Mutational analysis of a nanobody designed against a MaoC-like dehydratase domain

The target, the N-terminal MaoC-like dehydratase domain of a Lentibacillus protein, has the sequence: MNESREVVMTAEWVRQYAQSIEAPLTQVNGNYIAPPTMIMLFWQLFDSWKQEDRFLLHVKQTYHYVCPITSDMTLDCTLTLKKQRKVGSDEYKVYLLTCFYQHEIIATAKTTLMIPGE

The starting binder, a 124-residue nanobody, has the sequence: QVKLEESGGGSVQTGGSLRLTCAASGRTDSIKLVGWFRQAPGKEREFVSGIQLLPIVRGYADSVKGRFTISRDNAKNTVDLQMNSLKPEDTAIYYCAASTSFQFVTGASGYDYWGQGTQVTVSS

Structure prediction before any mutation:
Amino acid sequence: MNESREVVMTAEWVRQYAQSIEAPLTQVNGNYIAPPTMIMLFWQLFDSWKQEDRFLLHVKQTYHYVCPITSDMTLDCTLTLKKQRKVGSDEYKVYLLTCFYQHEIIATAKTTLMIPGE
Amino acid sequence: QVKLEESGGGSVQTGGSLRLTCAASGRTDSIKLVGWFRQAPGKEREFVSGIQLLPIVRGYADSVKGRFTISRDNAKNTVDLQMNSLKPEDTAIYYCAASTSFQFVTGASGYDYWGQGTQVTVSS
Repeated sequence: MNESREVVMTAEWVRQYAQSIEAPLTQVNGNYIAPPTMIMLFWQLFDSWKQEDRFLLHVKQTYHYVCPITSDMTLDCTLTLKKQRKVGSDEYKVYLLTCFYQHEIIATAKTTLMIPGE
Repeated sequence: QVKLEESGGGSVQTGGSLRLTCAASGRTDSIKLVGWFRQAPGKEREFVSGIQLLPIVRGYADSVKGRFTISRDNAKNTVDLQMNSLKPEDTAIYYCAASTSFQFVTGASGYDYWGQGTQVTVSS
């Protein structure tokens, strides 16, 4: 089962996030541009990764944008476990967060987590 | 200290529509997430849809995505579930539930307050 969430990018939320990280608040046609890191807040909206009880380290993060996310958008977002492997005693999980706008992918974030071996 | 009342249940033929409403009263300022669950005879209670109030986030079970729409009326302090293209498999008691969690959760154990339920029956 793929987890999906419909996320409303309100102007207030974009403004609050930008201020919290002291980022400039840029507008295009009266809509705020979400700072590129804002989509990482969406992780709290999904359940599957939270089932991991072991200690997690965030070891790699990449983003890809087709176009900026702006206030006024409603995004359909999914979080998918793409890869899970062991290297020695350590385990790695690679997740892909995908954001759709009007049925088109407009942004992705790839996150690599490591679970240290004992 | 929070009371949830469901309304809008009833009987409809396959392909029909119903709109459920959950009205919250009491100390509602702590409510962060409102969900709809359903339970068919002989089955476990299952998540149907939820709406996180701030930020606004909506989630749907796979079986209802595209057919059901959850929405909130801030002025009336209600949450509605618009159910379109109903199927016999949607027949169940539907429960409104509310959570104080800051996270979007789909498990029943994450919800602190529950309504009494409203019957939805979809005939062939």

Numbering is sequential along each chain and follows no antibody scheme. All structures and effects on binding are computed, not measured.

The target site combines a strand (Ser4 to Val8) with helical residues around Trp13 and from Gln44 to Gln51. In the binder's CDR2, Ile56 and Arg58 pair backbone to backbone with target Val8 and Glu6, and Arg58 also forms a salt bridge with Glu6. Binder Pro55 rests on target Trp13, and binder Val57 on target Arg5, Val7 and Leu45. In CDR3, Phe104 lies against target Arg5 and Leu45, Gln103 hydrogen-bonds to target Gln44 and Lys50, and Thr106 to target Asp47. Framework Lys65 reaches target Ser4.

Each candidate is made from, and compared with, the best design so far, called the working design. All mutations are in the binder.

1. Following L54F, the complex is predicted to be more stable. Leu54 in CDR2 has no steady contact, whereas Phe54 packs against target Glu12, Trp13 and Gln16. The longer, flat ring probably covers helix surface that leucine cannot. Phe54 enters the working design.

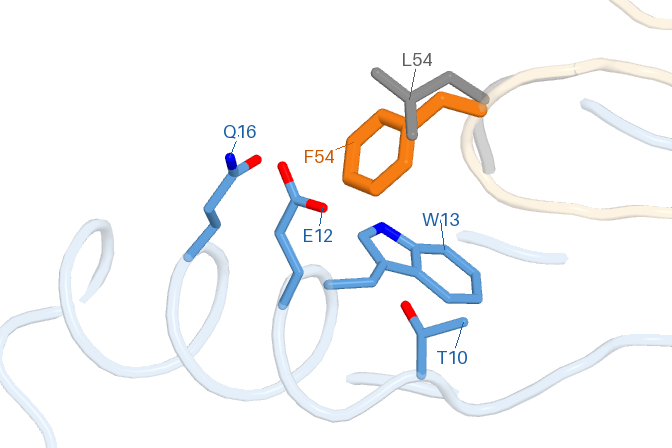
L54F beside target Glu12, Trp13 and Gln16, with the old side chain gray, the new one orange and target residues blue. In every panel, a dashed line is a polar contact in that particular model; some don't hold up in repeat predictions, and the text doesn't count them.

2. The F54I, V57L mutant shows greatly diminished predicted binding. No reliable pose emerges. Isoleucine lacks the ring that covers the target helix, and leucine may fit poorly where Val57 meets target Arg5, Val7 and Leu45, but their effects cannot be separated.

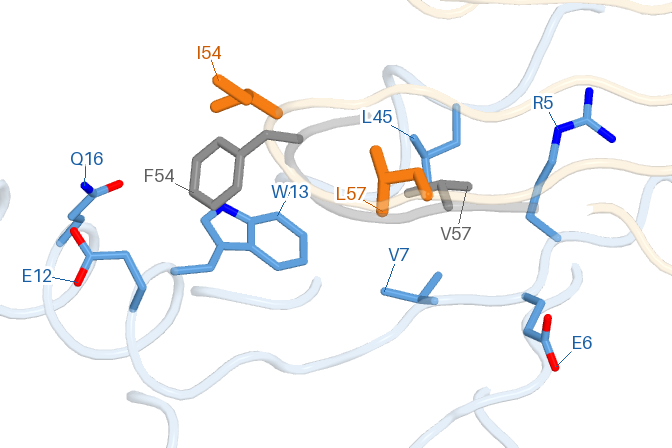
V57L and F54I with target Arg5, Val7, Trp13 and Leu45.

3. With F54L and T106N, modelled target engagement is reduced. Leu54 again loses the helix contacts. In CDR3, Asn106 trades threonine's hydrogen bond to target Asp47 for one to target Arg5, while still touching Asp47. Losing the ring could alone explain the decline.

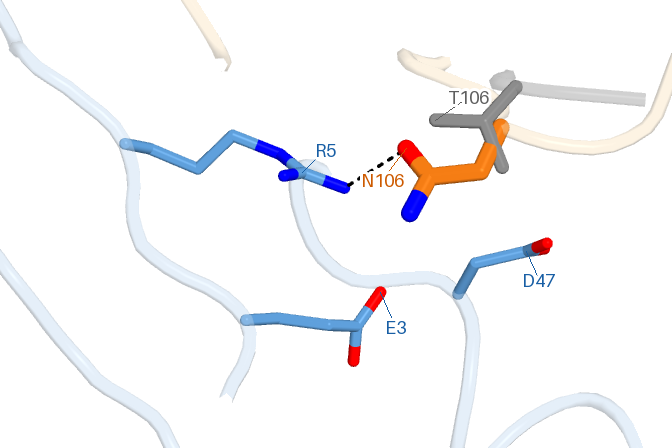
T106N with target Glu3, Arg5 and Asp47.

4. Following P55H and F104N, the computed complex is less stable. His55 keeps proline's contact with target Trp13 and adds a hydrogen bond, but Asn104 gives up the packing on target Arg5 and Leu45 and only grazes Asp47. The pose shifts, and Phe54 leaves the helix. New contacts, from binder Val57 to target Trp13 and from the CDR3 backbone to target Asp47 and Lys50, apparently do not compensate.

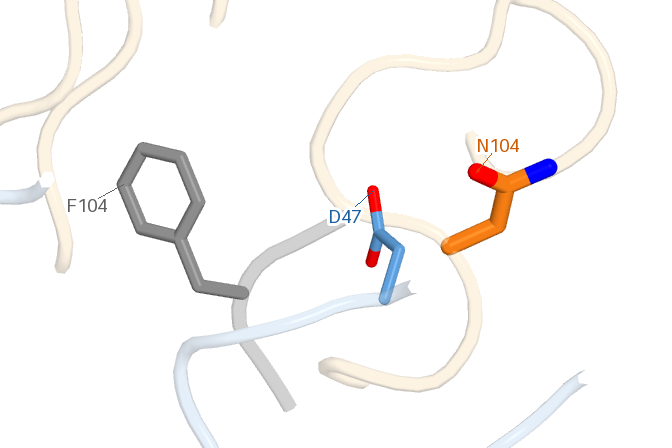
F104N near target Asp47, with the old binder laid onto the new pose.

5. The Q52L, G107K mutant has enhanced predicted binding. Leu52 in CDR2, like the glutamine it replaces, only brushes target Leu45. In CDR3, Lys107 hydrogen-bonds to target Gln51, where glycine made no steady contact. That bond may contribute, although neither mutation is tested alone. Both are carried forward.

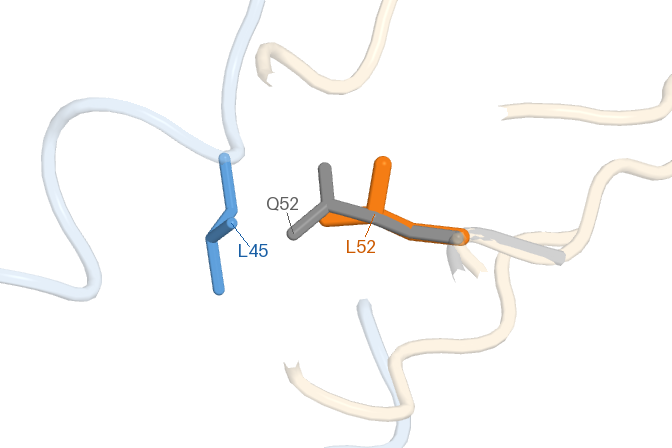
Q52L near target Leu45.

6. With P55W and T106N, modelled engagement falls sharply, and the binder cannot be placed with confidence. Tryptophan puts a bulky ring where compact proline meets target Trp13, and removes proline's restraint on the loop. Asparagine replaces the hydroxyl available to target Asp47. Either could be responsible.

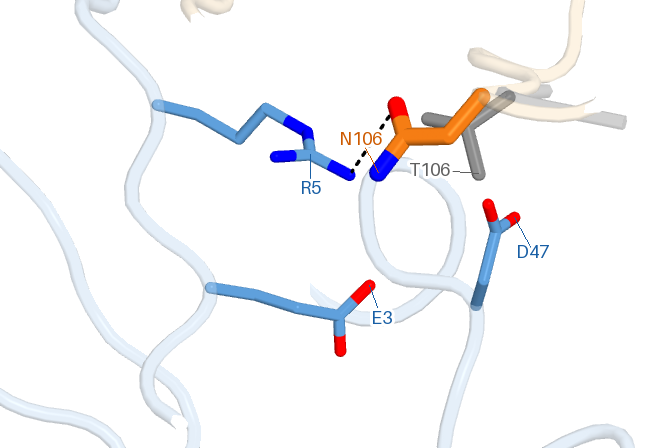
T106N with target Glu3, Arg5 and Asp47.

7. Following F54W and R58D, the complex is predicted to be much less stable, with no dependable pose. Aspartate replaces the salt bridge to target Glu6 with a like charge, which plausibly repels it. Whether tryptophan alone would suit the helix patch remains unresolved.

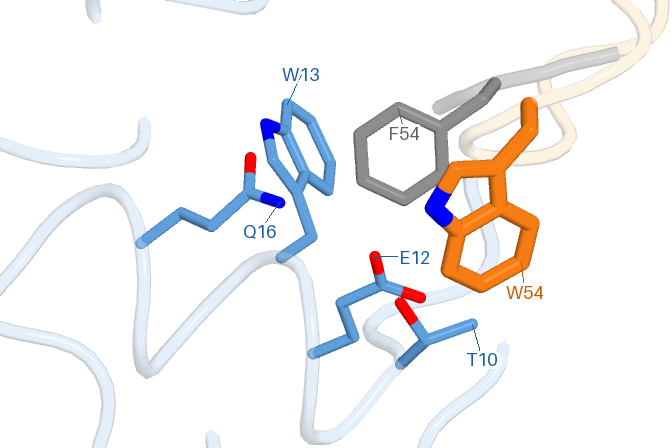
F54W near target Glu12, Trp13 and Gln16, with the variant laid onto the earlier design's pose.

8. The L33Q, F54L mutant shows diminished predicted binding. Position 33 in CDR1 has no steady contact as either residue. Leu54 once more fails to hold target Glu12, Trp13 and Gln16, making it the likelier cause.

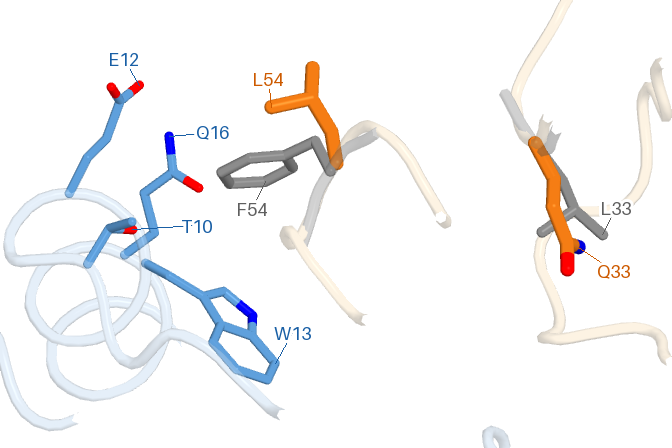
F54L and L33Q, with target Glu12, Trp13 and Gln16.

9. With F54H and P55W, computed engagement is greatly reduced. His54, though aromatic, is smaller and more polar than phenylalanine and loses the helix contacts. Trp55 still lies on target Trp13. Binder Arg58 gains packing on target Glu6, but binder Val57 leaves target Arg5, suggesting a disturbance further along CDR2.

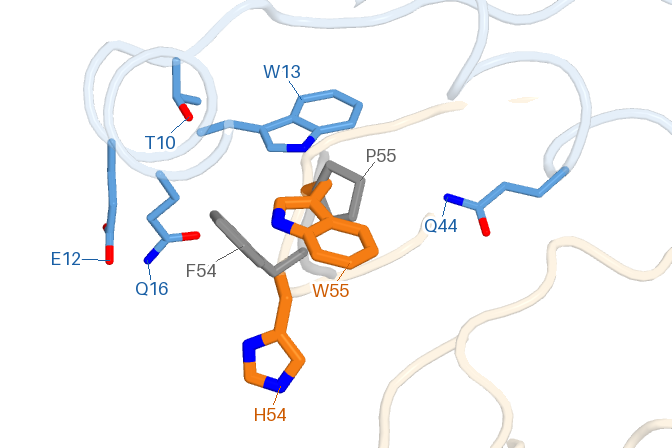
P55W and F54H with target Glu12, Trp13, Gln16 and Gln44.

10. Following G110E, the modelled complex is about equally stable. This CDR3 position makes no steady contact before or after, so the added charge seems to have no target partner. The working design is unchanged.

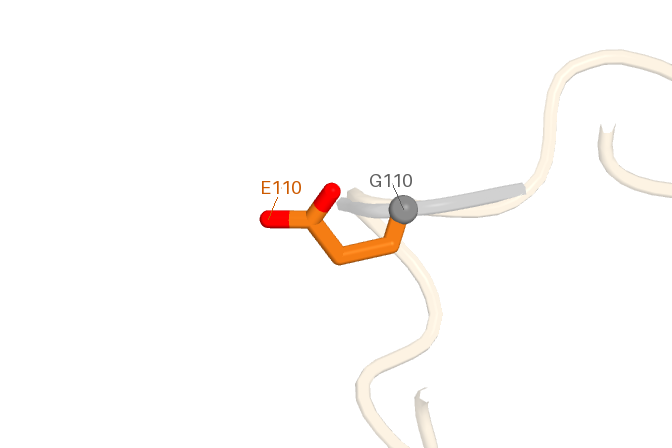
G110E, with no target residue close enough to be drawn.

11. The L33N mutant largely preserves predicted binding. Neither residue contacts the target steadily. Binder Thr106 loses its backbone hydrogen bond to target Asp47, at little apparent cost. The mutation is not kept.

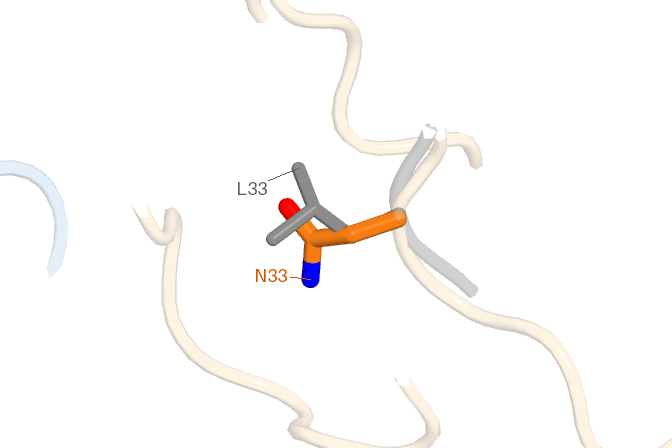
L33N, with no target residue close enough to be drawn.

12. With P55Y and T106A, modelled engagement drops steeply, leaving the pose uncertain. Tyrosine again places a large ring at the proline position beside target Trp13, while alanine cannot offer a side-chain hydrogen bond to target Asp47. This pair alone does not show which matters.

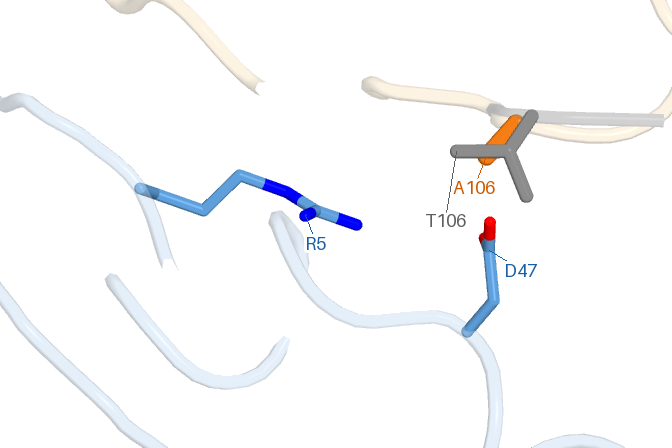
T106A with target Arg5 and Asp47.

13. Following V34M and L53F, the complex is predicted to be more stable. Neither position, in CDR1 and CDR2 respectively, steadily touches the target before or after, so their contacts do not explain the gain. The larger side chains might support the binding loops from within. Both join the working design.

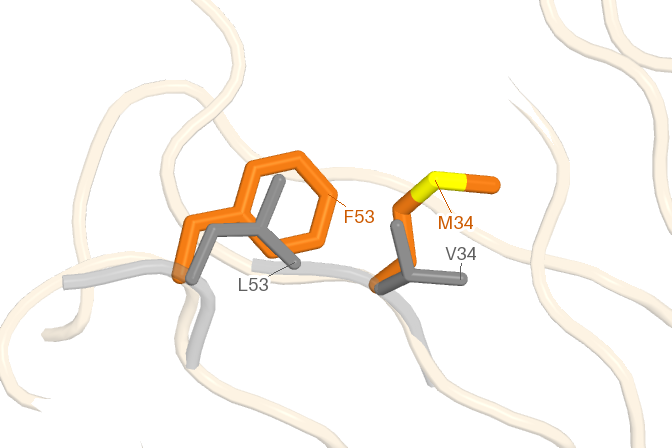
V34M and L53F, with no target residue close enough to be drawn.

14. The G59Y mutant has diminished predicted binding. Gly59 in CDR2 barely reaches target Ser4 and Arg5, whereas Tyr59 packs against Arg5. The added contact does not explain the decline, though a bulky group may strain the neighbouring strand pairing.

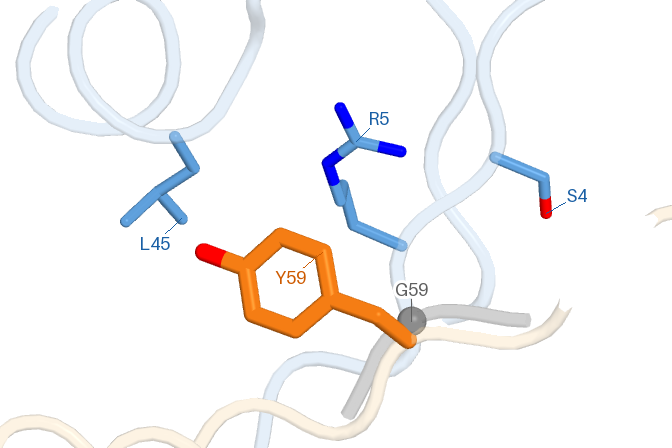
G59Y with target Ser4, Arg5 and Leu45.

15. With I56V, computed engagement is reduced. Valine retains both the backbone pairing and the packing with target Val8. The contacts give no clear explanation, but the shorter side chain may bury less hydrophobic surface.

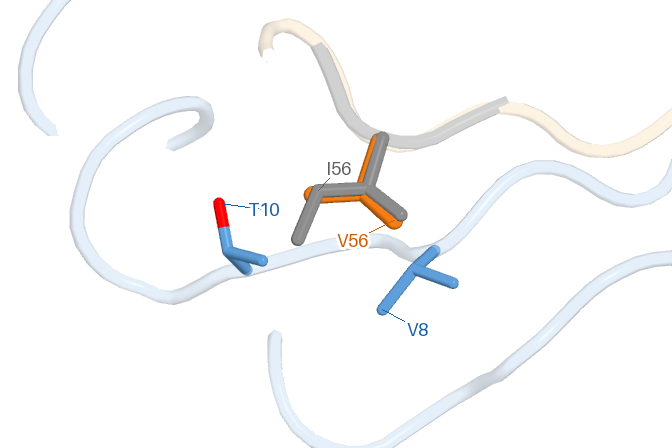
I56V with target Val8 and Thr10.

16. Following F102N and T106A, predicted stability is about the same. In the working design, Phe102 of CDR3 rests on target Gln44, and Asn102 loses that contact. Ala106 retains only the backbone hydrogen bond to target Asp47. Both original side chains thus appear dispensable, which points to P55Y as the main problem in candidate 12. Neither mutation is kept.

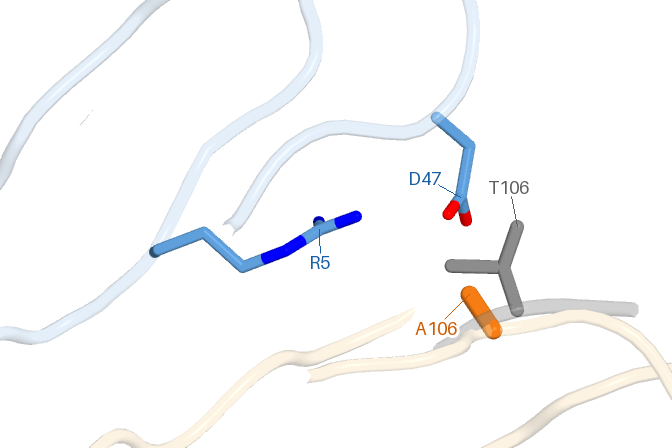
T106A with target Arg5 and Asp47.

17. The F102R, Q103E mutant roughly preserves predicted binding. Arg102 loses the contact with target Gln44. Glu103 packs there instead and replaces glutamine's backbone hydrogen bond to target Lys50 with a salt bridge. Gains and losses may cancel, and the working design stands.

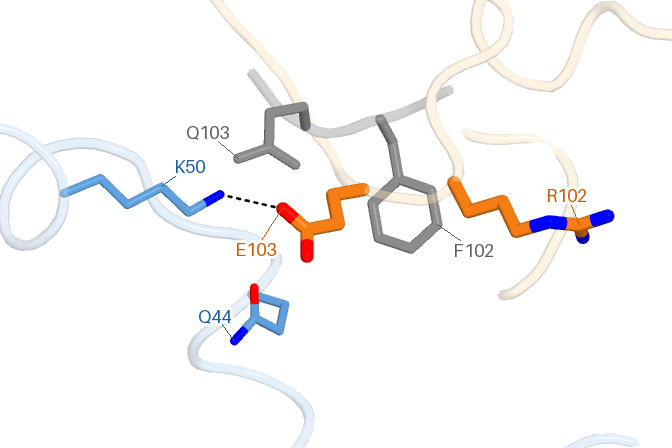
Q103E and F102R near target Gln44 and Lys50, with the old binder laid onto the new pose.

18. With V57K and T106H, modelled engagement is greatly reduced, and no convincing pose is found. Lysine brings a long, positive side chain against hydrophobic target Val7 and Leu45 and beside positive Arg5, a likely mismatch. Histidine may also crowd target Asp47.

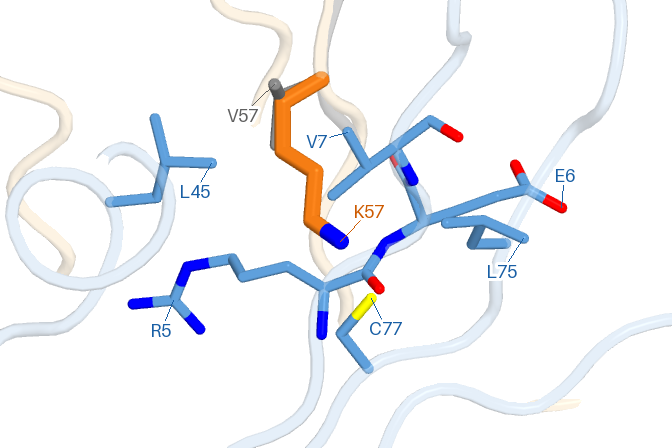
V57K with target Arg5, Val7 and Leu45, the variant laid onto the earlier design's pose.

Candidate 13 is the best design overall, carrying V34M, Q52L, L53F, L54F and G107K. Its interface is confidently modelled, and its predicted binding is far better than that of the starting design.

Its sequence is: QVKLEESGGGSVQTGGSLRLTCAASGRTDSIKLMGWFRQAPGKEREFVSGILFFPIVRGYADSVKGRFTISRDNAKNTVDLQMNSLKPEDTAIYYCAASTSFQFVTKASGYDYWGQGTQVTVSS

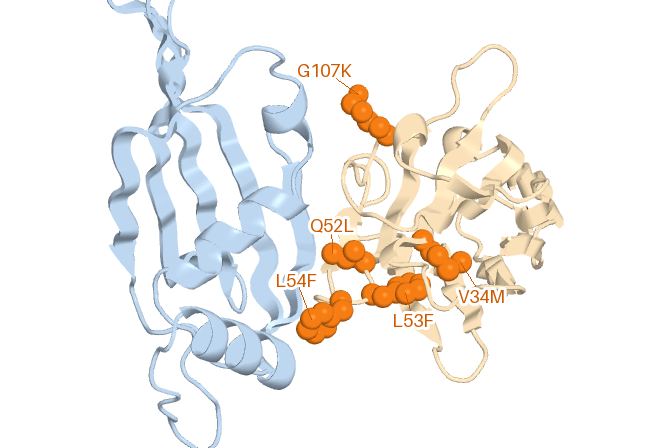
The final complex, with the target pale blue, the binder pale orange and side chains that differ from the start shown as orange spheres.

The predictions favor an interface carried by CDR2. Binder Phe54, the only gain traced to a single mutation, covers target Glu12, Trp13 and Gln16. The preferred run continues with compact Pro55 on target Trp13, Ile56 rather than valine on target Val8, small hydrophobic Val57 on target Arg5, Val7 and Leu45, and positive Arg58 opposite target Glu6. Support for Pro55, Val57 and Arg58 comes from their contacts and from paired mutations only. Framework Lys65 adds a hydrogen bond to target Ser4 and a salt bridge to target Asp76.

CDR3 holds target Asp47 and Lys50 through backbone hydrogen bonds and the Phe104 ring, and appears to tolerate some side-chain changes at 102, 103 and 106. Leu52 with Lys107, and Met34 with Phe53, are favored as pairs, although none is among the main contacts of the final model. The predictions argue against leucine at 54 and tyrosine at 59 and, less directly, against large rings at 55, longer or charged side chains at 57 and an acid at 58.